# Fitting a minibinder to a lasso peptide B2 protein

Let's begin with the surface to be covered. Our target is the lasso peptide biosynthesis B2 protein from Chloroflexota, and the site is a patch of largely hydrophobic strands, bordered by a glycine-rich loop and a short helical stretch. It offers both nonpolar side chains to rest against and exposed backbone for hydrogen bonds. The binder has 69 residues, arranged in three helices.

The target sequence: MSTADGAASGRPARAFRHGQTILHSLLHPAHRRLLRQTIALSARLPALFDLPLPEMMARLTPTQTDLPLPPDDIRRLADAVAAWHFWSPLGICLRRSLLRYVLLRRAGLPVQIVFGARLKTPTEGGGLGGHAWLVLQGQPYHEDPANYTAFVEMYRYPPDPKCAA

The starting binder: MKSARERAEELLEEIKRRREEGDEKFEEFKRKFIEKVKNYREFGDDSVPDEVLEEMVEELEEMWERVRR

Predicted complex (target, then binder):
């Protein structure tokens, strides 16, 4: 089961775990700076999302690998901040993927982000829906298959995982 | 007569079937496709009125025809 599935944000158990992650980050100086940076990043995402995707992703992609933390810790922090920022105009799955992308690339993982589209069912409100997920070495990265198998890939950044720094 | 929903489904299936990258026009079309989807501000959760879906599908079909030719 993927903790990255935010389809029903605010589930009690996940909310509790996210709160614990934030509290631990506040209490540990080594993580406090990263928490502040991640919150600031999350706050910038709505304005950045108004840009064309290539421009947005170029601005988000770090030029340095300066974050020597294990990927599991990075994902937990990114997921917790995404969940905490529940009042954002952006959907939680998008915010989670973007935060993970930036921080994991800062940690040296050459992840790509994929944006896909699908036709929503009538009970989902109809119309076309979008989703974003990460890929590492050609495979979806820590993403529940239910979150990407129904989507048709439309855009991927960077085009070459080793190019975009 | 096909509904906007049926036409959207056919378009997505055609894109999925083609899969081939390297065609700059096709990649540009896919990027524009997702840019239109994202213009509804959120990826996924809002209801889209039938009139909006019809308009989107018409525009996407016009763009697709230019790429196919």

The binder's first helix lies across target Leu119, Val152 and Met154. Its second runs from target Met154 toward the helical rim around target Leu53. The binder loop that follows sets Phe43 against target Phe49 and Phe115, and the third helix meets the glycine-rich loop at target Leu128.

All the structures are predictions, and every effect I describe reflects a computed assessment of the interface, with nothing measured. Each variant is made from, and compared with, the best design so far, which I call the parent sequence. Substitutions are always in the binder.

## The first helix and its neighbours

We start by changing Ile15 to Trp. The isoleucine sits in the first helix, against target Val152 and Met154. The modelled interface deteriorates sharply, and the binder can no longer be placed reliably. The large indole ring probably does not fit a space that suits isoleucine.

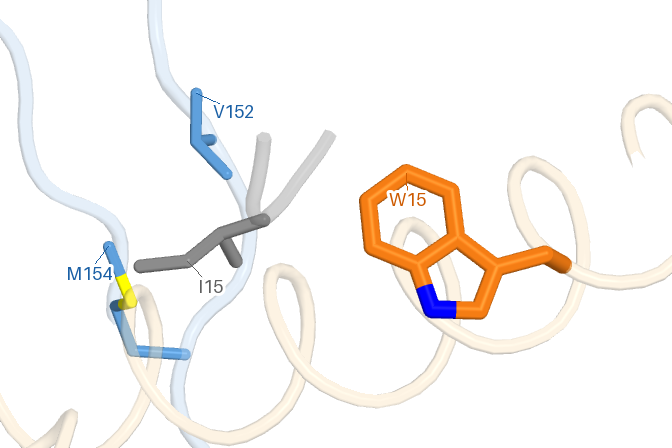
Ile15 to Trp, overlaid on the parent's pose, with the old side chain gray, the new one orange, and target Val152 and Met154 blue. In every panel, a dashed line is a polar contact in that particular model; a bond that most other predictions lack is treated as absent in the text.

Near the start of that helix, we take Arg5 to Glu. The arginine touches target Leu119 and Pro122 and hydrogen bonds to the backbone of target Lys120. The result is a large deterioration, with no trustworthy pose. Glutamate cannot donate a hydrogen bond to a backbone carbonyl, which may be the trouble.

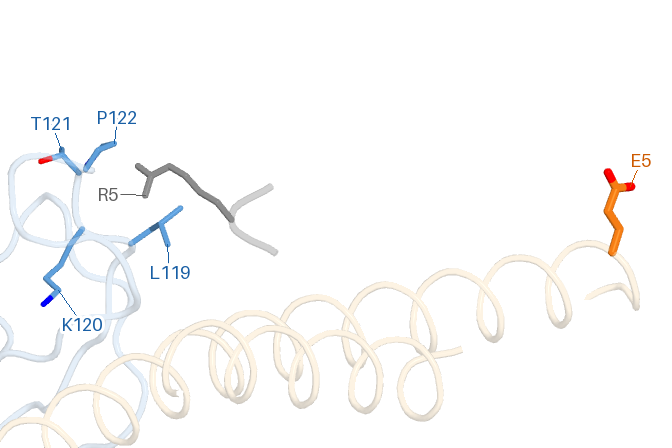
Arg5 to Glu, overlaid on the parent's pose beside target Leu119, Lys120 and Pro122.

The next variant pairs Leu12 to Ile with Ile34 to Leu. Leu12 lies against target Arg118, Leu119 and Val152, while Ile34, in the second helix, covers target Gly116, Ala117 and Met154. The modelled interface deteriorates greatly. Ile12 keeps only target Val152, Leu34 meets target Leu53, Phe115 and Met154, and binder Ser47 gains a hydrogen bond to the backbone of target Gly125. Side-chain branching seems to matter even at constant size, though we cannot say at which position.

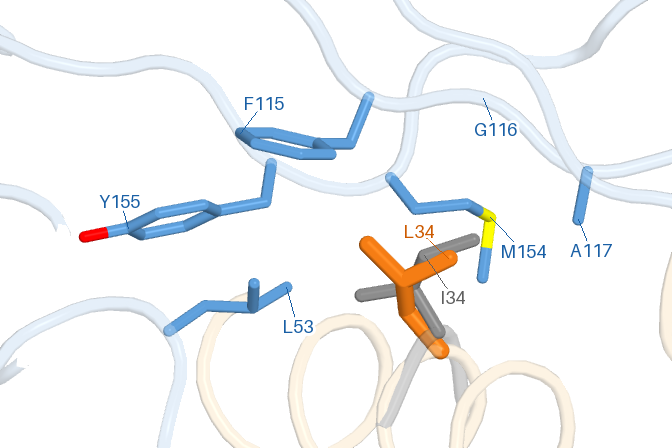
Ile34 to Leu among target Leu53, Phe115, Gly116, Ala117 and Met154.

We return to the arginine that bonds to target Lys120, with Arg5 to Phe. Again the modelled interface deteriorates severely, and the binder's placement is uncertain. A ring could in principle lie on target Leu119 or Pro122, but like glutamate it lacks a donor, so both results point toward that hydrogen bond.

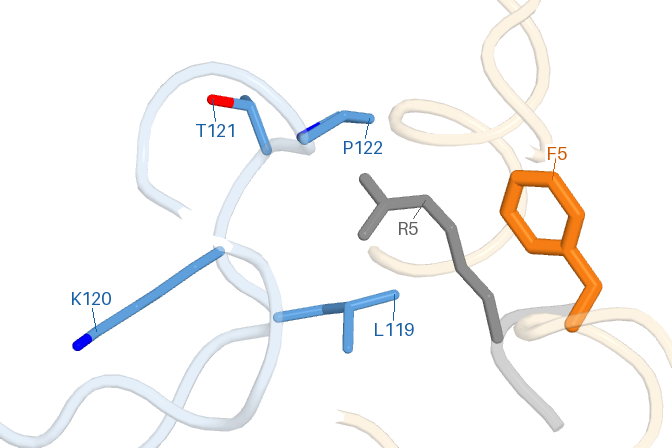
Arg5 to Phe near target Leu119, Lys120, Thr121 and Pro122.

Over in the third helix, Leu60 to Val shortens a residue that only grazes target Leu128. The deterioration is large, leaving no dependable pose. So faint a contact does not explain it, although valine might weaken the helix or the binder's own core.

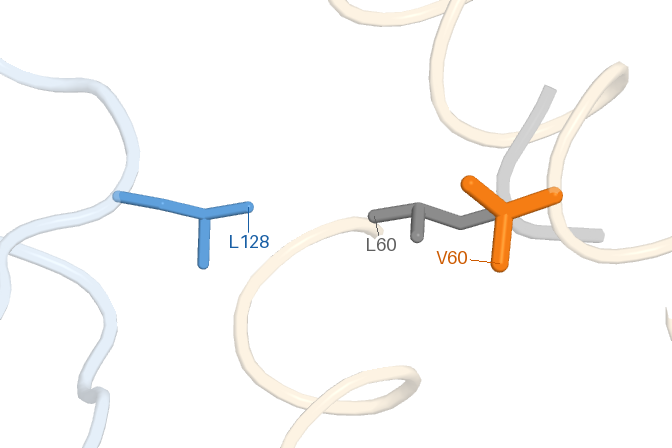
Leu60 to Val, superimposed on the parent's pose near target Leu128.

Now take Ala8 to Ile together with Glu9 to Gln. Both original residues brush target Leu119, and the alanine also just reaches target Leu128. The modelled interface improves, and this becomes the parent sequence. Ile8 nestles against both leucines, and Gln9 rests on target Leu119, which binder Arg5 and Leu12 give up. Leu12 now reaches target Met154, and binder Asp50 bonds to the backbone of target Gly127. Filling the space between the leucines is a plausible reason, but neither substitution is tested alone.

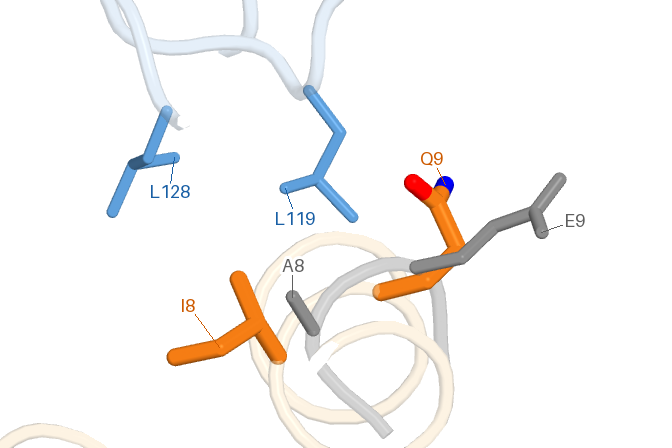
Ala8 to Ile and Glu9 to Gln beside target Leu119 and Leu128.

## The borders of the site

What about that hydrogen bond from the third helix to target Gly127? We change binder Asp50 to His, and the modelled interface is essentially unchanged, so the parent sequence stays. Histidine drops the bond and leans on target Gly126. Binder Arg5 gains contacts, while Ile8 loses target Leu119 and Leu12 loses target Met154. The gains and losses may simply cancel.

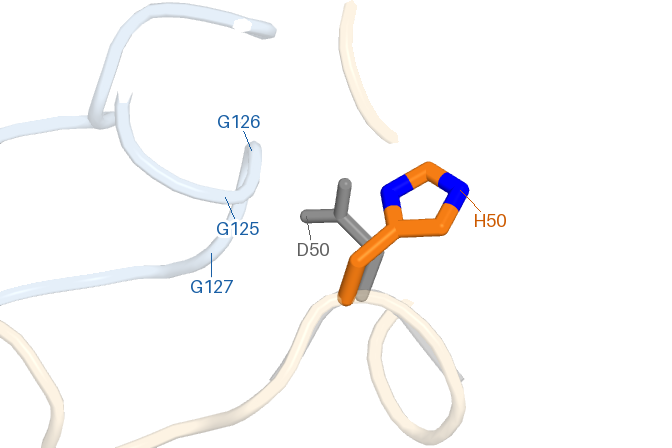
Binder Asp50 to His alongside target Gly125, Gly126 and Gly127.

In the second helix, Arg31 to Tyr replaces a side chain lying on target Pro54 and Tyr155. Here the modelled interface deteriorates. The tyrosine keeps those partners and binder Val48 picks up target Leu128, but Leu12 parts from target Met154 and Ile34 from target Ala117. Perhaps the rigid ring nudges the helices off the strands, where flexible arginine can adapt.

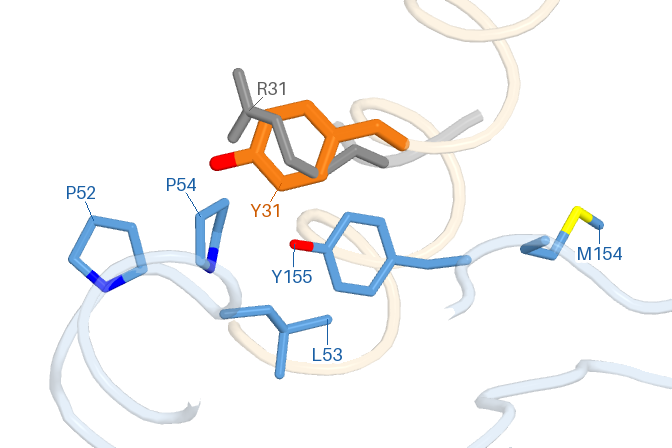
Arg31 to Tyr with target Pro54, Tyr155 and their neighbours.

Next we combine Ser47 to Thr with binder Leu53 to Ile. The serine, in the binder's loop, fits against target Lys120, Gly127 and Leu128, and the leucine, in the third helix, also touches target Leu128. The modelled interface deteriorates steeply, and no convincing pose emerges. Both substitutions add a branch next to the backbone, and either could crowd the target's loop.

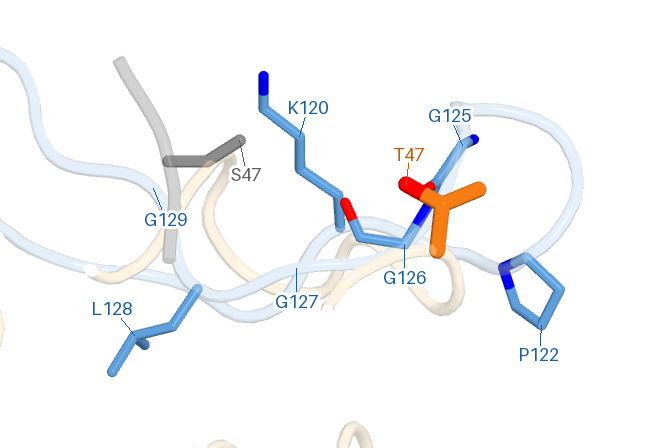
Ser47 to Thr, overlaid on the parent's pose near target Lys120, Gly127 and Leu128.

## The patch around target Val152

Another pair is Ile15 to Ala and Ser47 to Ile. The isoleucine covers target Val152 and Met154, and the serine sits by target Lys120, Gly127 and Leu128. We see a large deterioration, with the binder's position unresolved. Lost hydrophobic contact at 15, crowding at 47, or both could be responsible.

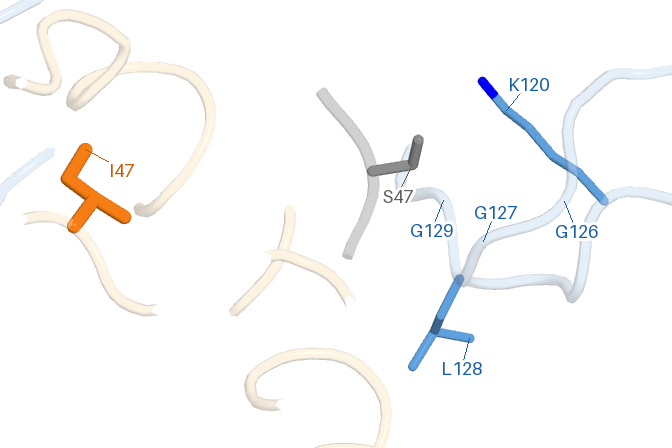
Ser47 to Ile, superimposed on the parent's pose by target Lys120, Gly127 and Leu128.

Leu12 to Ala comes alone, at a residue now touching target Arg118, Val152 and Met154. The modelled interface deteriorates drastically, and there is no reliable pose to inspect. A methyl group presumably cannot span these strands as leucine does, which fits the reduced reach we saw with isoleucine.

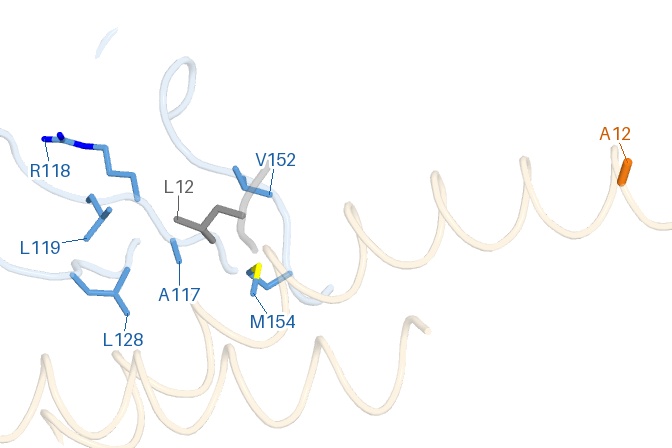
Leu12 to Ala, overlaid on the parent's pose among target Arg118, Leu119, Val152 and Met154.

With Ile15 to Leu, the side chain over target Val152 and Met154 keeps its size and changes its branching. The modelled interface deteriorates, though less than with tryptophan. Leu15 holds target Met154 but loses target Val152, and binder Leu12 slips off that methionine. This patch appears to select for shape as well as hydrophobicity.

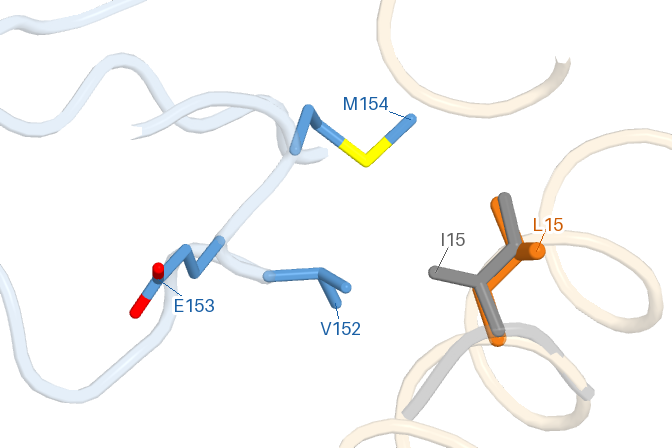
Ile15 to Leu over target Val152, Glu153 and Met154.

## The second helix and the loop beyond it

In the binder's loop, Glu42 has no lasting contact with the target. We change Glu42 to Gly, and the modelled interface improves, so the glycine joins the parent sequence. Its backbone hydrogen bonds to the backbone of target Gly130, and binder Val48 settles against target Leu128. Glycine allows backbone angles that other residues disfavor, which probably lets the main chains meet.

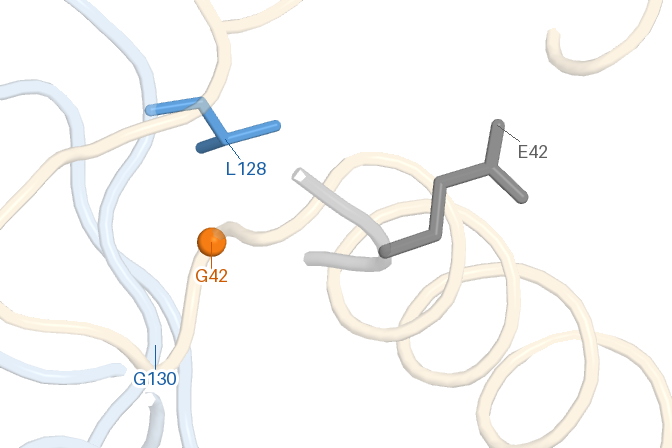
Glu42 to Gly near target Leu128 and Gly130, with the earlier binder overlaid on the new pose.

Lys30 to Ala trims a second-helix residue that rests on target Met154. This improves the modelled interface, and we carry it forward. Alanine still touches the methionine, and binder Arg19 now lies against target Glu153 and bonds to its backbone, although Ile15 loses target Val152 and Ile34 loses target Gly116. Removing a long, positive side chain may make room for the arginine.

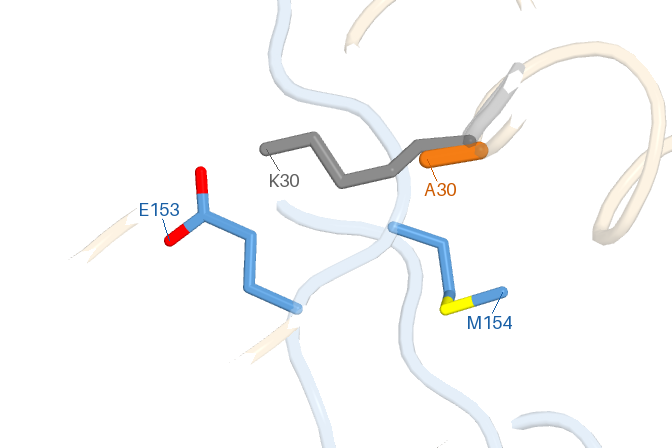
Lys30 to Ala next to target Glu153 and Met154.

Glu35 to Arg reverses a charge at the helical rim, where the glutamate contacts target Pro52 and Leu53 and hydrogen bonds to that leucine's backbone. The modelled interface deteriorates. Arginine bonds to the backbone of target Asp50 instead, and binder Ile34 loses target Ala117, though Leu12 and Phe33 of the binder gain contacts. Glutamate likely accepts a hydrogen bond from an exposed amide at the start of the target's helix, a role arginine's side chain cannot fill.

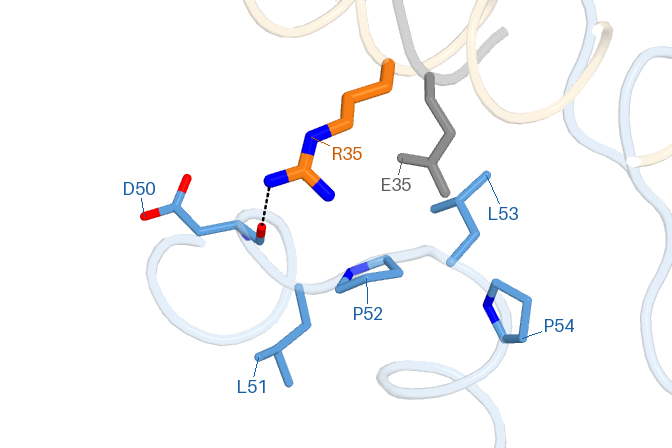
Glu35 to Arg facing target Asp50, Pro52 and Leu53.

Now consider Ile34 to Met, at a residue seated on target Ala117 and Met154. The modelled interface holds about level, and we keep isoleucine. Methionine spreads over target Leu53, Phe115, Gly116 and Met154. Binder Arg19 gains a salt bridge to target Glu153, while the binder's loop loses some contacts and makes another. A flexible hydrophobic chain seems to be accommodated here without net benefit.

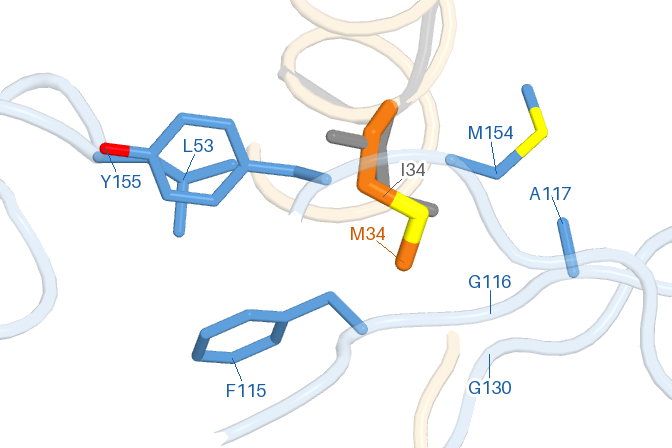
Ile34 to Met amid target Leu53, Phe115, Gly116, Ala117 and Met154.

Phe33 to Ile with Val37 to Phe moves an aromatic ring one turn along the helix. Phe33 touches target Met154, and Val37 touches target Leu128. The modelled interface deteriorates heavily. Ile33 keeps the methionine, but Phe37 only skims target Leu128, and binder Ile8 loses that leucine. The backbone bond to target Gly130 also passes from binder Gly42 to Gly44. The relocated ring may disturb the fit around the target's loop, though the two effects cannot be separated.

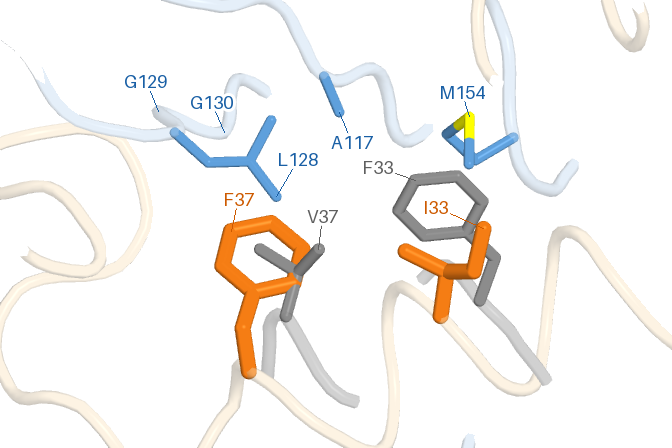
Phe33 to Ile and Val37 to Phe with target Ala117, Leu128, Gly130 and Met154.

Back at the rim, Glu35 to Tyr replaces the glutamate that engages target Pro52 and Leu53. The outcome is a deterioration of the modelled interface. Tyrosine stays on the proline but loses the leucine and its backbone bond. Despite gains elsewhere, binder Arg31 leaves target Pro54 and Ile34 leaves target Ala117. As with arginine, the missing carboxylate is the likely cause.

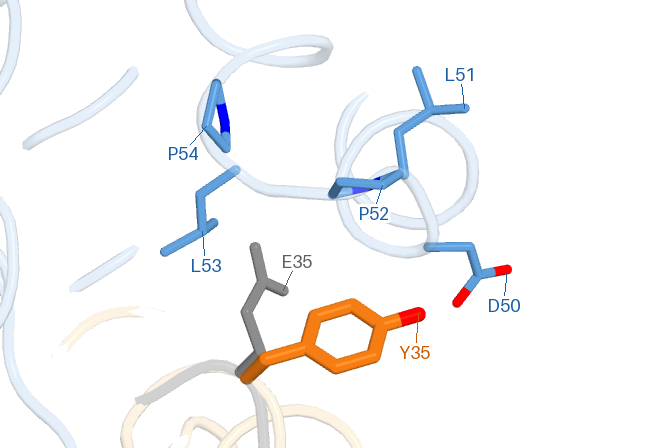
Glu35 to Tyr beside target Pro52, Leu53 and Pro54.

We then pair Glu35 to Gly with Gly42 to Gln, changing the residues that bond to the backbones of target Leu53 and Gly130. The modelled interface deteriorates. Neither new residue keeps a stable hold on the target, and binder Phe43 loses its backbone bond to target Gly91. Earlier variants suggest that both substitutions could contribute, in proportions we cannot tell.

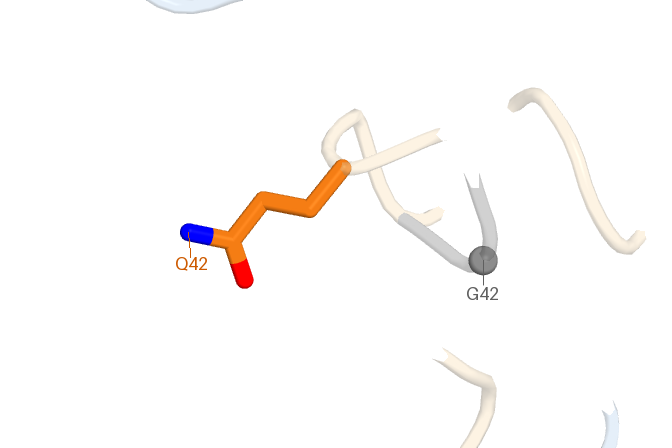
Gly42 to Gln, with the earlier binder overlaid on the new pose and no target residue near enough to show.

## The interface as a whole

The best design carries Ala8 to Ile, Glu9 to Gln, Lys30 to Ala and Glu42 to Gly. Its modelled interface is greatly improved over the start and is predicted with confidence.

Its sequence: MKSARERIQELLEEIKRRREEGDEKFEEFARKFIEKVKNYRGFGDDSVPDEVLEEMVEELEEMWERVRR

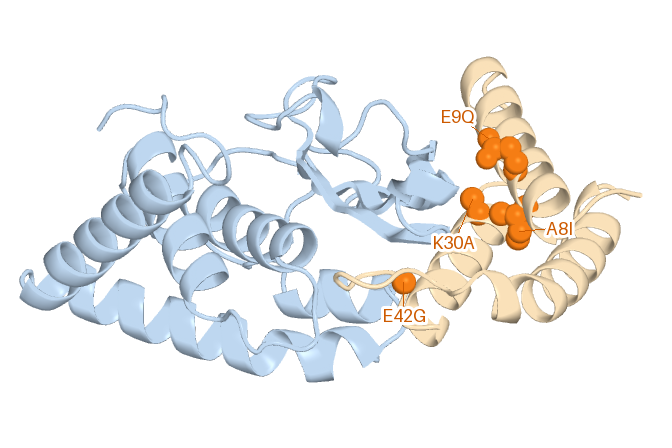
The final complex, with the target pale blue, the binder pale orange, and side chains that differ from the start as orange spheres.

So what does this target want? Over its strands, the predictions favor hydrophobic side chains of particular shapes: leucine at binder position 12, isoleucine at 15, and isoleucine or methionine at 34, all gathered around target Met154. They prefer alanine to lysine at 30, with binder Arg19 reaching target Glu153. Ile8 and Gln9 are favored as a pair over target Leu119 and Leu128. Binder Lys38 and Phe43 also sit against the target, around its Phe49, but are never varied.

Around that centre, the predictions favor hydrogen bonds to the target's backbone: arginine at 5 for target Lys120, glutamate at 35 for target Leu53, and glycine at 42 for target Gly130.

They argue against giving up those bonds, putting aromatic rings at 5, 15, 31 or 35, or shortening binder Leu12 or Leu60. Branching at 47 and a ring at 37 also look unfavorable, though that evidence comes only from paired substitutions. Even exchanging leucine and isoleucine calls for care, because the predicted fit on this surface depends on where a side chain branches.